The target is an ImmA/IrrE family metallo-endopeptidase from Lacticaseibacillus.

Target sequence: MSYATDRADATYRRVQRSRIWESAEPADACRALDIDVVPHELPDGMYGQSIMSNRCATIFLADAIDDPFRQYVLSHELGHCVMHPTESTPFMRRSMHGGFIPTIEREANEFAFRYLLKQLDHETLLRMSRTDILDYFGVPQEYERFIIY

Starting antibody Fv, numbered sequentially along each chain: VH: DVQLQESGPSLVKPSQTLSLTCSVTGDSITDGYSSWIRKFPGNRLEYMGFVLDEGYTSYNPSLKSRISITRDTSKNQYYLDLNSVTTEDTATYYCANNLLSYWGQGTLVTVSA VL: DIVLTQSPATLSVTPGNSVSLSCRASQSVGRMLHWYQQKSHESPRLLIKYLRTLNSGIPSRFSGSGSGTDFTLSINSVETEDFGMYFCQQFLGPLFTFGGGTKLEIK

In silico complex, binder last:
Amino acid sequence: MSYATDRADATYRRVQRSRIWESAEPADACRALDIDVVPHELPDGMYGQSIMSNRCATIFLADAIDDPFRQYVLSHELGHCVMHPTESTPFMRRSMHGGFIPTIEREANEFAFRYLLKQLDHETLLRMSRTDILDYFGVPQEYERFIIY
Amino acid sequence: DVQLQESGPSLVKPSQTLSLTCSVTGDSITDGYSSWIRKFPGNRLEYMGFVLDEGYTSYNPSLKSRISITRDTSKNQYYLDLNSVTTEDTATYYCANNLLSYWGQGTLVTVSA
Amino acid sequence: DIVLTQSPATLSVTPGNSVSLSCRASQSVGRMLHWYQQKSHESPRLLIKYLRTLNSGIPSRFSGSGSGTDFTLSINSVETEDFGMYFCQQFLGPLFTFGGGTKLEIK
Repeated sequence: MSYATDRADATYRRVQRSRIWESAEPADACRALDIDVVPHELPDGMYGQSIMSNRCATIFLADAIDDPFRQYVLSHELGHCVMHPTESTPFMRRSMHGGFIPTIEREANEFAFRYLLKQLDHETLLRMSRTDILDYFGVPQEYERFIIY
Repeated sequence: DVQLQESGPSLVKPSQTLSLTCSVTGDSITDGYSSWIRKFPGNRLEYMGFVLDEGYTSYNPSLKSRISITRDTSKNQYYLDLNSVTTEDTATYYCANNLLSYWGQGTLVTVSA
Repeated sequence: DIVLTQSPATLSVTPGNSVSLSCRASQSVGRMLHWYQQKSHESPRLLIKYLRTLNSGIPSRFSGSGSGTDFTLSINSVETEDFGMYFCQQFLGPLFTFGGGTKLEIK
């Protein structure tokens, strides 16, 4: 049940030892890392984008999305800030099932689930199907393959 | 759609074992687990426990000494055994899936001499 | 055990009016709260999942709200088919627990 590569796993272990892993709330992690989170009108089909400029990171979130999905998008962009600080790849709605996706997008999605699943204890997760996890976080069903425990 | 159906005796004598079966069918069969819930006279609901296909169980502590929930994954069936019943175990018994989004119709079990 | 206390025990309402049903938890359950409807001789029906998400097929006149330990099920413009029992249920702890229920009846 793992879709993570060895590099993605090493990155997750490093993040797990950092202060940003102390909270299961991605907004808290952003505050701890001094990342500005800005709601903004984004192009149709874009959920969010992270931008790094001179050690200052800004995350733009589409103002048309709401919680709980907004929390997932923020976690995805947080993954970019932590794992891909030299990349500025937008998070797009397009289907990724059956098609190629860039490695950094796959890694950001896997990070987002690993980060957010900290909100659920082990016994609760045992009772949840992959569909229940997606439904709980408001995440589209085509993202199922990125759920990493 | 997922369908759950309870079956078993409607009358059980005190000190005996209450045994029920949950049969699960449907186009979207969920990954192997079943929960058991009962509703007492007076509309109080009590969660009894669950089992996963790999055999992990979790039981209500108040029932832990008397309850056993098992499964037969080849038949898509789940079983409730409640030992040493008393009249206080008279209730409508339901099976349900994970997070209780689908429930069976329920079966009334009366414990009486 | 996480105790859920529902109030009132019975709520009488004239169809067309709006109502709110209360559920209070003995500790915070986050969004791990469901609402069920149970009509006479029927199984419980999931109405609201994860605090505020409307289950598939449930009319939009139902809504869930709250935070912390205080939760509310709201029914806007009650219809005659809405009468029956309403239960809240938490699934944060290892033991799922239910509230005692609120009976919604015609005034």

All structures and outcomes here are computed predictions, untested by experiment.

The first mutant is heavy-chain F50Y + S58G with light-chain G93S. Phe50 rests against the target's Arg127, which Ser58 and Gly93 only graze. Predicted affinity is lower, so the starting sequence remains the working design. The mutant has no reliable modelled pose, leaving the cause unclear.

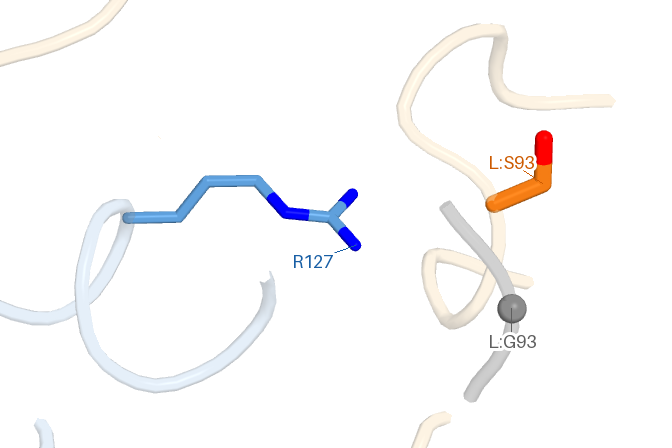
Light-chain G93S near target Arg127, with the old side chain gray, the new one orange and the target blue. Here and below, any dashes link polar atoms that lie close in one sampled model; the text follows the consensus of the predictions, so the two can differ.

Light-chain Y50S + P94I changes a tyrosine lying against target Asp135 and Tyr136 and a proline whose backbone hydrogen-bonds to Arg127. The mutant ranks worse and is set aside. Its placement is uncertain, but serine offers much less packing surface than tyrosine, and replacing proline may loosen CDR-L3.

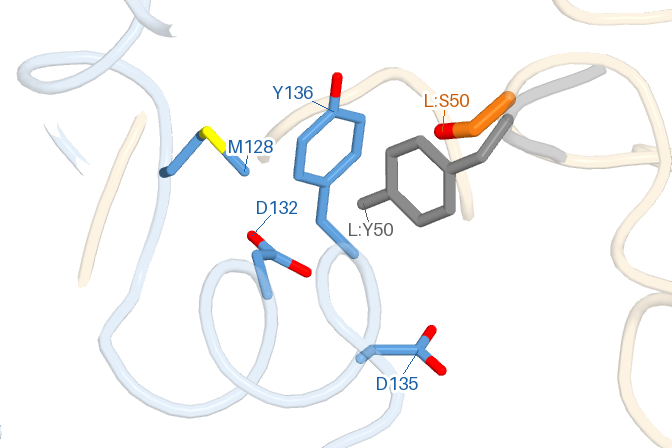
Light-chain Y50S, laid onto the earlier pose, with target Met128, Asp132, Asp135 and Tyr136.

Next comes heavy-chain T57I with light-chain M32L + F96L. Thr57 has no stable contact, Met32 meets target Thr124 and Tyr136, and Phe96 meets Arg127. This combination underperforms in silico and is dropped. Without a dependable pose, no single mutation can be blamed.

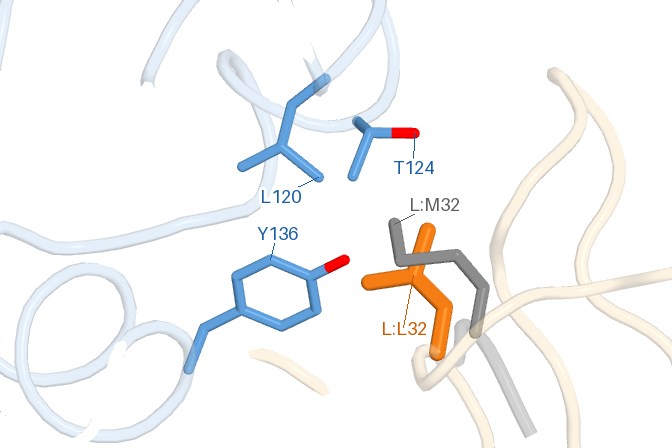
Light-chain M32L beside target Leu120, Thr124 and Tyr136.

Heavy-chain N98L joins light-chain R31L + P94Y. Asn98 and Pro94 contact target Arg127, while Arg31 lies against Pro68 and Tyr136 and hydrogen-bonds to the latter's backbone. The mutant is predicted to bind worse and is discarded. Its pose is unresolved, though leucine cannot reproduce arginine's side-chain hydrogen bonding.

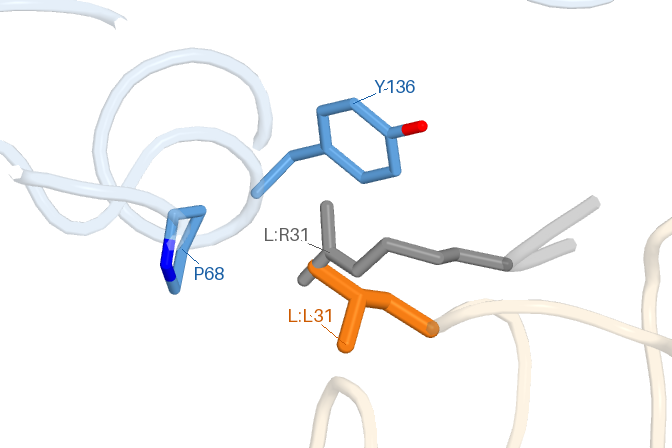
Light-chain R31L with target Pro68 and Tyr136.

In heavy-chain L99N with light-chain M32L + F96P, the outgoing Leu99 touches target Arg127, Met128 and Asp132, Met32 touches Thr124 and Tyr136, and Phe96 touches Arg127. The mutant ranks far higher and becomes the working design. Asn99 hydrogen-bonds to Asp132, Leu32 adds contact with Leu120, and Pro96 stays against Arg127. Elsewhere on the light chain, Tyr50 gains a hydrogen bond to Asp132, Arg52 gains one to the Asp67 backbone, and Phe91 meets Arg127. An amide plausibly suits the aspartate better than leucine does, but the credit cannot be divided. M32L also appeared in a lower-ranked mutant, so it is no guarantee by itself.

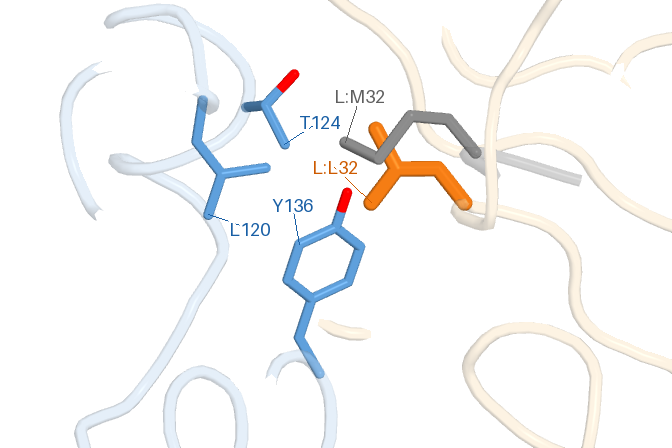
Light-chain M32L among target Leu120, Thr124 and Tyr136.

Heavy-chain Y56S with light-chain L95V replaces a ring resting on target Leu126 and a leucine that skims Arg127. Predicted affinity is much lower, and the working design stands. Val95 remains marginal, Ser56 makes no lasting contact, and the hydrogen bonds from light-chain Tyr50 and Arg52 disappear. Uncovering hydrophobic Leu126 is the likeliest cost.

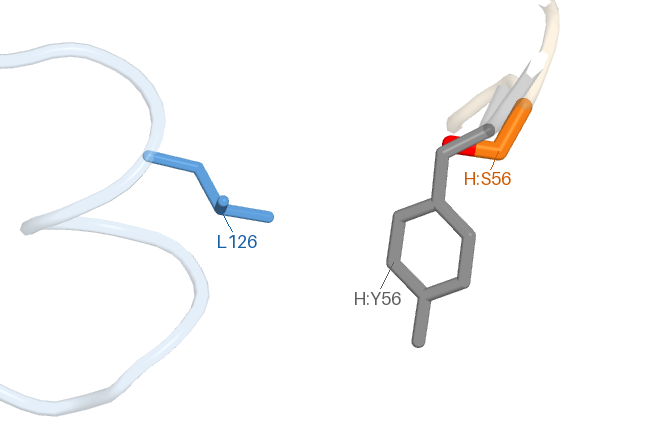
Heavy-chain Y56S next to target Leu126.

Heavy-chain L52I is combined with light-chain Y50G + P96G. Leu52 contacts target Leu126 and Pro96 contacts Arg127; Tyr50 spans Met128, Asp132, Asp135 and Tyr136, hydrogen-bonding to Asp132. The mutant ranks far worse and is not kept. No trustworthy pose emerges, but the glycines probably remove packing surface and make both loops more flexible.

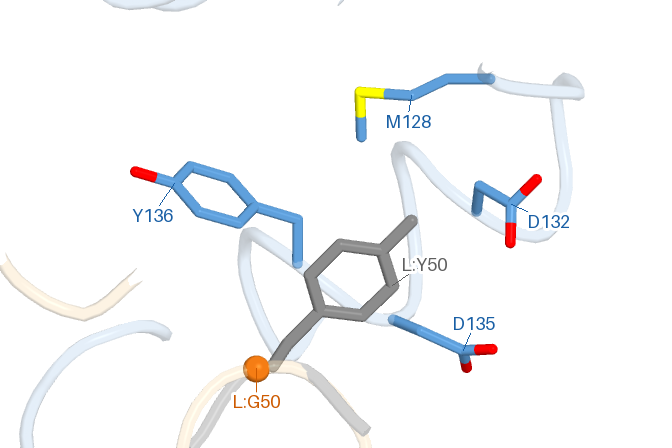
Light-chain Y50G, laid onto the earlier pose, with target Met128, Asp132, Asp135 and Tyr136.

Heavy-chain N98A + N99Y alters CDR-H3, where Asn98 leans on target Arg127 and Asn99 hydrogen-bonds to Asp132. It underperforms by a wide margin in silico and is dropped. Ala98 makes only glancing contact, and Tyr99 lies against Arg127, Met128 and Ser129 without the Asp132 bond. Light-chain Lys49 gains a salt bridge to Asp132, but Arg52 loses its bond to Asp67. The bulky ring may be shifting the surrounding interface.

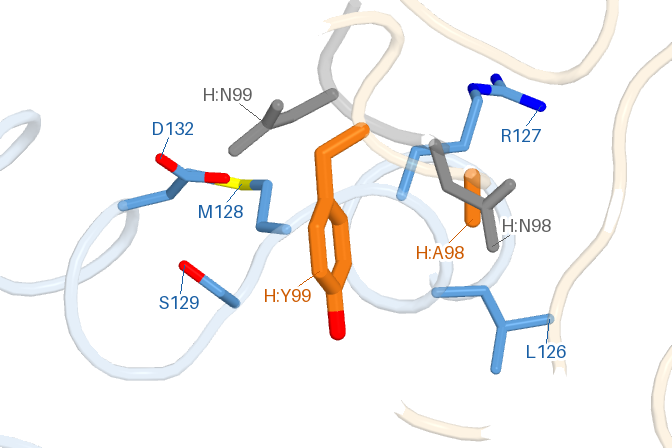
Heavy-chain N98A + N99Y with target Leu126, Arg127, Met128, Ser129 and Asp132.

Light-chain T53V + F91G changes a threonine that brushes target Asp135 and a phenylalanine pressed against Arg127. Predicted affinity is higher, making this the new working design. Val53 packs against Asp135 and the Gly91 backbone hydrogen-bonds to Arg127, although light-chain Tyr50 and Pro94 lose their hydrogen bonds. Removing the ring may let the arginine approach the CDR-L3 backbone, but valine could contribute too.

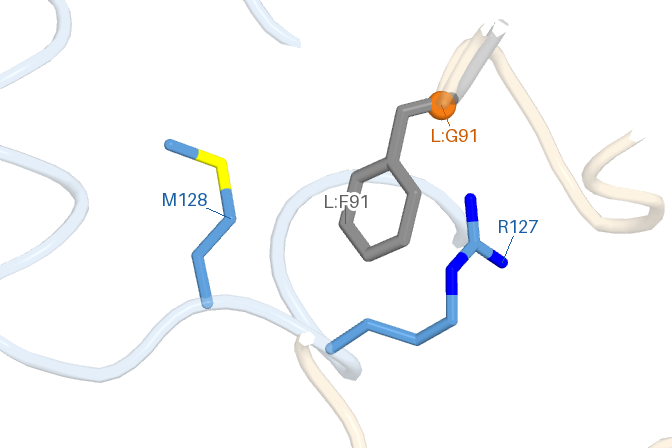
Light-chain F91G beside target Arg127 and Met128.

With light-chain R31E + L92N, the residues replaced are the arginine on target Pro68 and Tyr136 and a leucine grazing Asp121, Thr124 and Arg127. The mutant ranks lower and is left behind. Asn92 stays peripheral, while Glu31 keeps only its packing against Tyr136, and light-chain Arg52 releases Asp67. Glutamate may be unwelcome near acidic Asp67, and it cannot donate arginine's hydrogen bond.

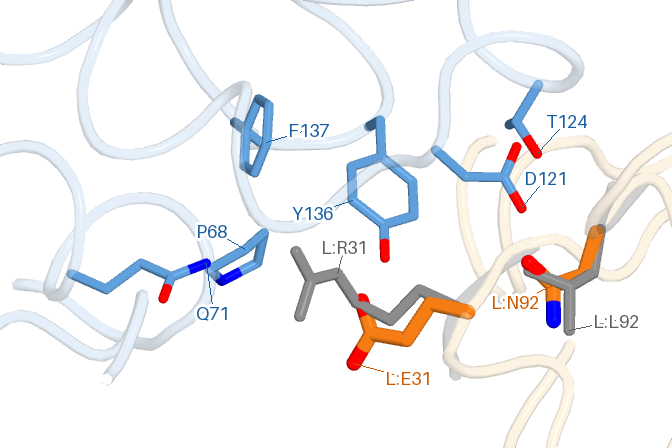
Light-chain R31E + L92N with target Pro68, Gln71, Asp121, Thr124, Tyr136 and Phe137.

Heavy-chain N98E accompanies light-chain G91Q + G93H. Asn98 now only skims target Arg127, whereas both glycines hydrogen-bond to it through their backbones, with Gly93 also bonding to Thr124. This mutant is predicted to bind worse and is not adopted. Glu98 rests against Arg127 and His93 hydrogen-bonds to Glu123 and Thr124, but the bonds from positions 91 and 93 to Arg127 are gone. The added side chains probably obstruct that close approach.

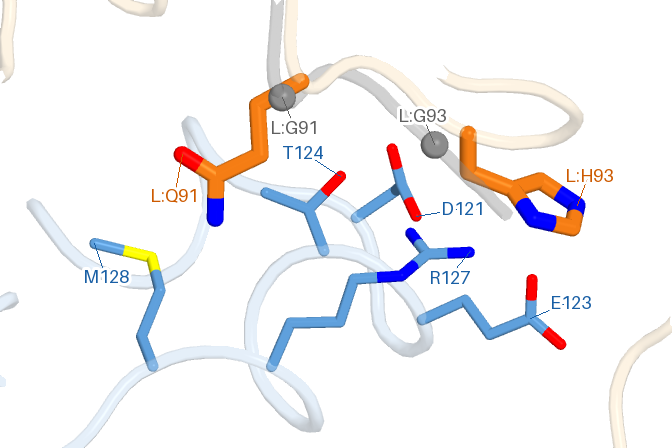
Light-chain G91Q + G93H with target Asp121, Glu123, Thr124, Arg127 and Met128.

Heavy-chain S101A with light-chain L92K involves a serine with no persistent contact and the leucine near target Asp121, Thr124 and Arg127. The ranking is about the same, so the working design stays. Neither new residue engages more closely. Heavy-chain Tyr56 and Asn99 lose hydrogen bonds to Glu123 and Asp132, respectively, while light-chain Tyr50 regains its bond to Asp132, which may compensate.

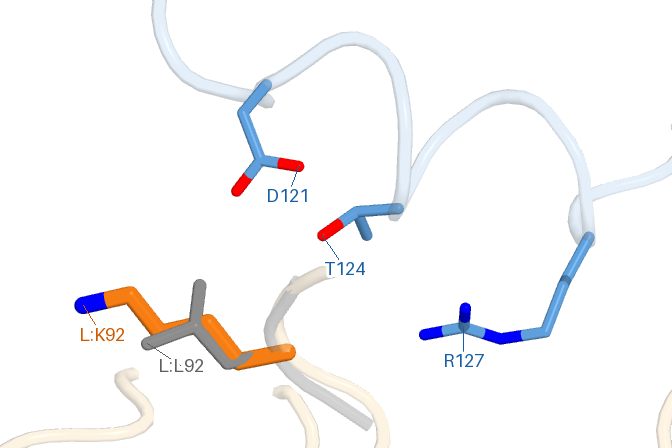
Light-chain L92K near target Asp121, Thr124 and Arg127.

Heavy-chain F50I is tried with light-chain L32V + Y50F. Phe50 contacts target Leu126 and Arg127, Leu32 contacts Thr124 and Tyr136, and Tyr50 covers Met128, Asp132, Asp135 and Tyr136. Predicted affinity is essentially unchanged, and the mutations are not carried forward. Ile50 loses Leu126 and Val32 loses Thr124, while light-chain Lys49 gains a salt bridge to Asp132. The new light-chain Phe50 keeps the tyrosine's packing, suggesting that the ring matters more than the hydroxyl.

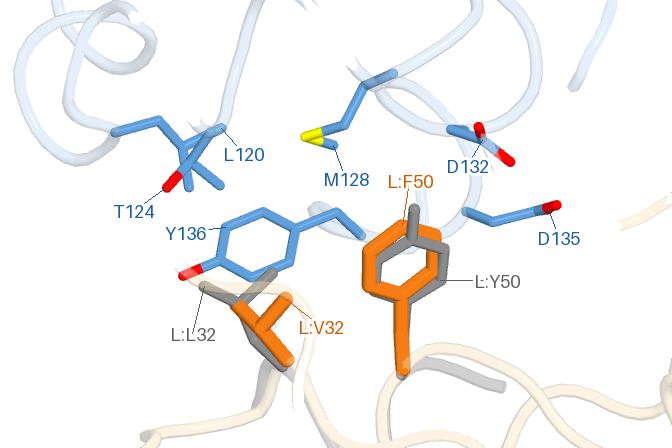
Light-chain L32V + Y50F with target Leu120, Thr124, Met128, Asp132, Asp135 and Tyr136.

Heavy-chain F50L with light-chain R31Y replaces the ring on target Leu126 and Arg127 and the arginine on Pro68 and Tyr136. It performs comparably in silico, leaving the working design in place. Leu50 just grazes Arg127, but Tyr31 preserves the arginine's packing and hydrogen-bonds to Tyr136 through its own backbone. Position 31 apparently need not be positively charged.

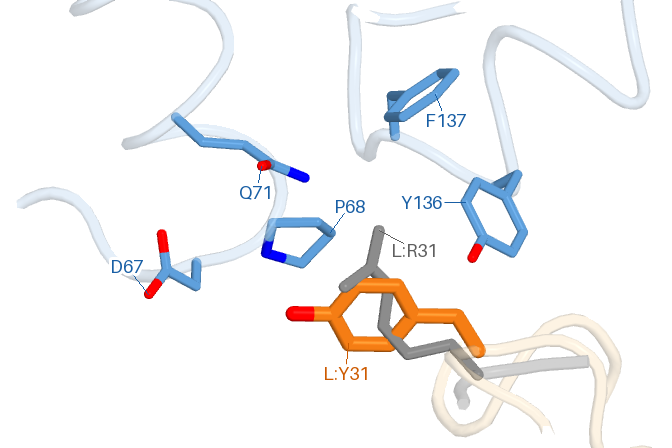
Light-chain R31Y with target Asp67, Pro68, Gln71, Tyr136 and Phe137.

Heavy-chain L52R + Y56L is paired with light-chain G93I. Leu52 brushes target Leu126, Tyr56 rests on it and hydrogen-bonds to Glu123, and the Gly93 backbone bonds to Thr124 and Arg127. The mutant ranks far lower and is discarded. Arg52 remains marginal, Leu56 has no sustained contact, and Ile93 packs against Glu123 and Arg127 without the backbone bonds. Losing the tyrosine and crowding CDR-L3 probably both hurt.

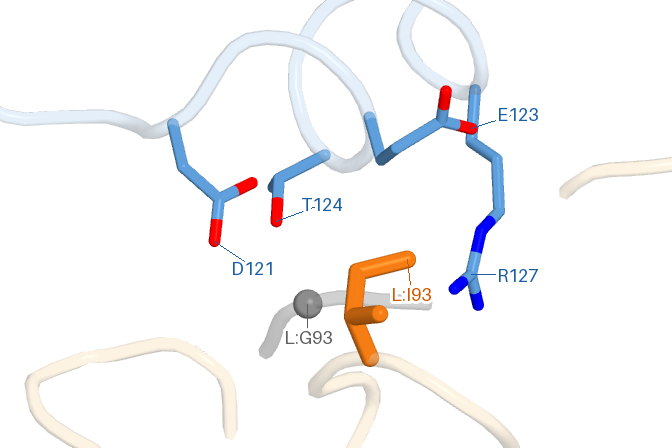
Light-chain G93I with target Asp121, Glu123, Thr124 and Arg127.

The best design overall carries heavy-chain L99N and light-chain M32L + T53V + F91G + F96P. It ranks far better than the start, and its interface is modelled with confidence.

Final sequence: VH: DVQLQESGPSLVKPSQTLSLTCSVTGDSITDGYSSWIRKFPGNRLEYMGFVLDEGYTSYNPSLKSRISITRDTSKNQYYLDLNSVTTEDTATYYCANNNLSYWGQGTLVTVSA VL: DIVLTQSPATLSVTPGNSVSLSCRASQSVGRLLHWYQQKSHESPRLLIKYLRVLNSGIPSRFSGSGSGTDFTLSINSVETEDFGMYFCQQGLGPLPTFGGGTKLEIK

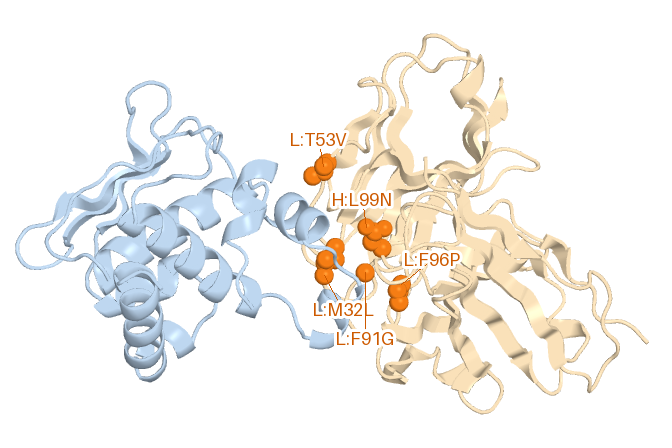
The final complex, with the target pale blue, the binder pale orange and side chains that differ from the start as orange spheres.

Because the mutations came in groups, individual preferences remain inferences. Around target Arg127, the predictions favor a compact CDR-L3, with light-chain Gly91 and Gly93 offering backbone hydrogen bonds and Pro96 packing alongside. They favor aromatic rings on either side: heavy-chain Tyr56 against Leu126 and Glu123, and tyrosine or phenylalanine at light-chain 50 across Met128, Asp132, Asp135 and Tyr136.

The target's aspartates are best matched in these models by hydrogen-bond donors and positive charges: heavy-chain Asn99 at Asp132, light-chain Lys49 at Asp135 and light-chain Arg52 at the Asp67 backbone. Near Tyr136, light-chain 31 accepts arginine or tyrosine, and light-chain 32 a modest hydrophobic residue. Heavy-chain 50 tolerates isoleucine or leucine, and light-chain 92 appears permissive.

The predictions argue against removing either flanking ring, adding side chains at the CDR-L3 glycines, placing a bulky residue at heavy-chain 99, or putting glutamate at light-chain 31.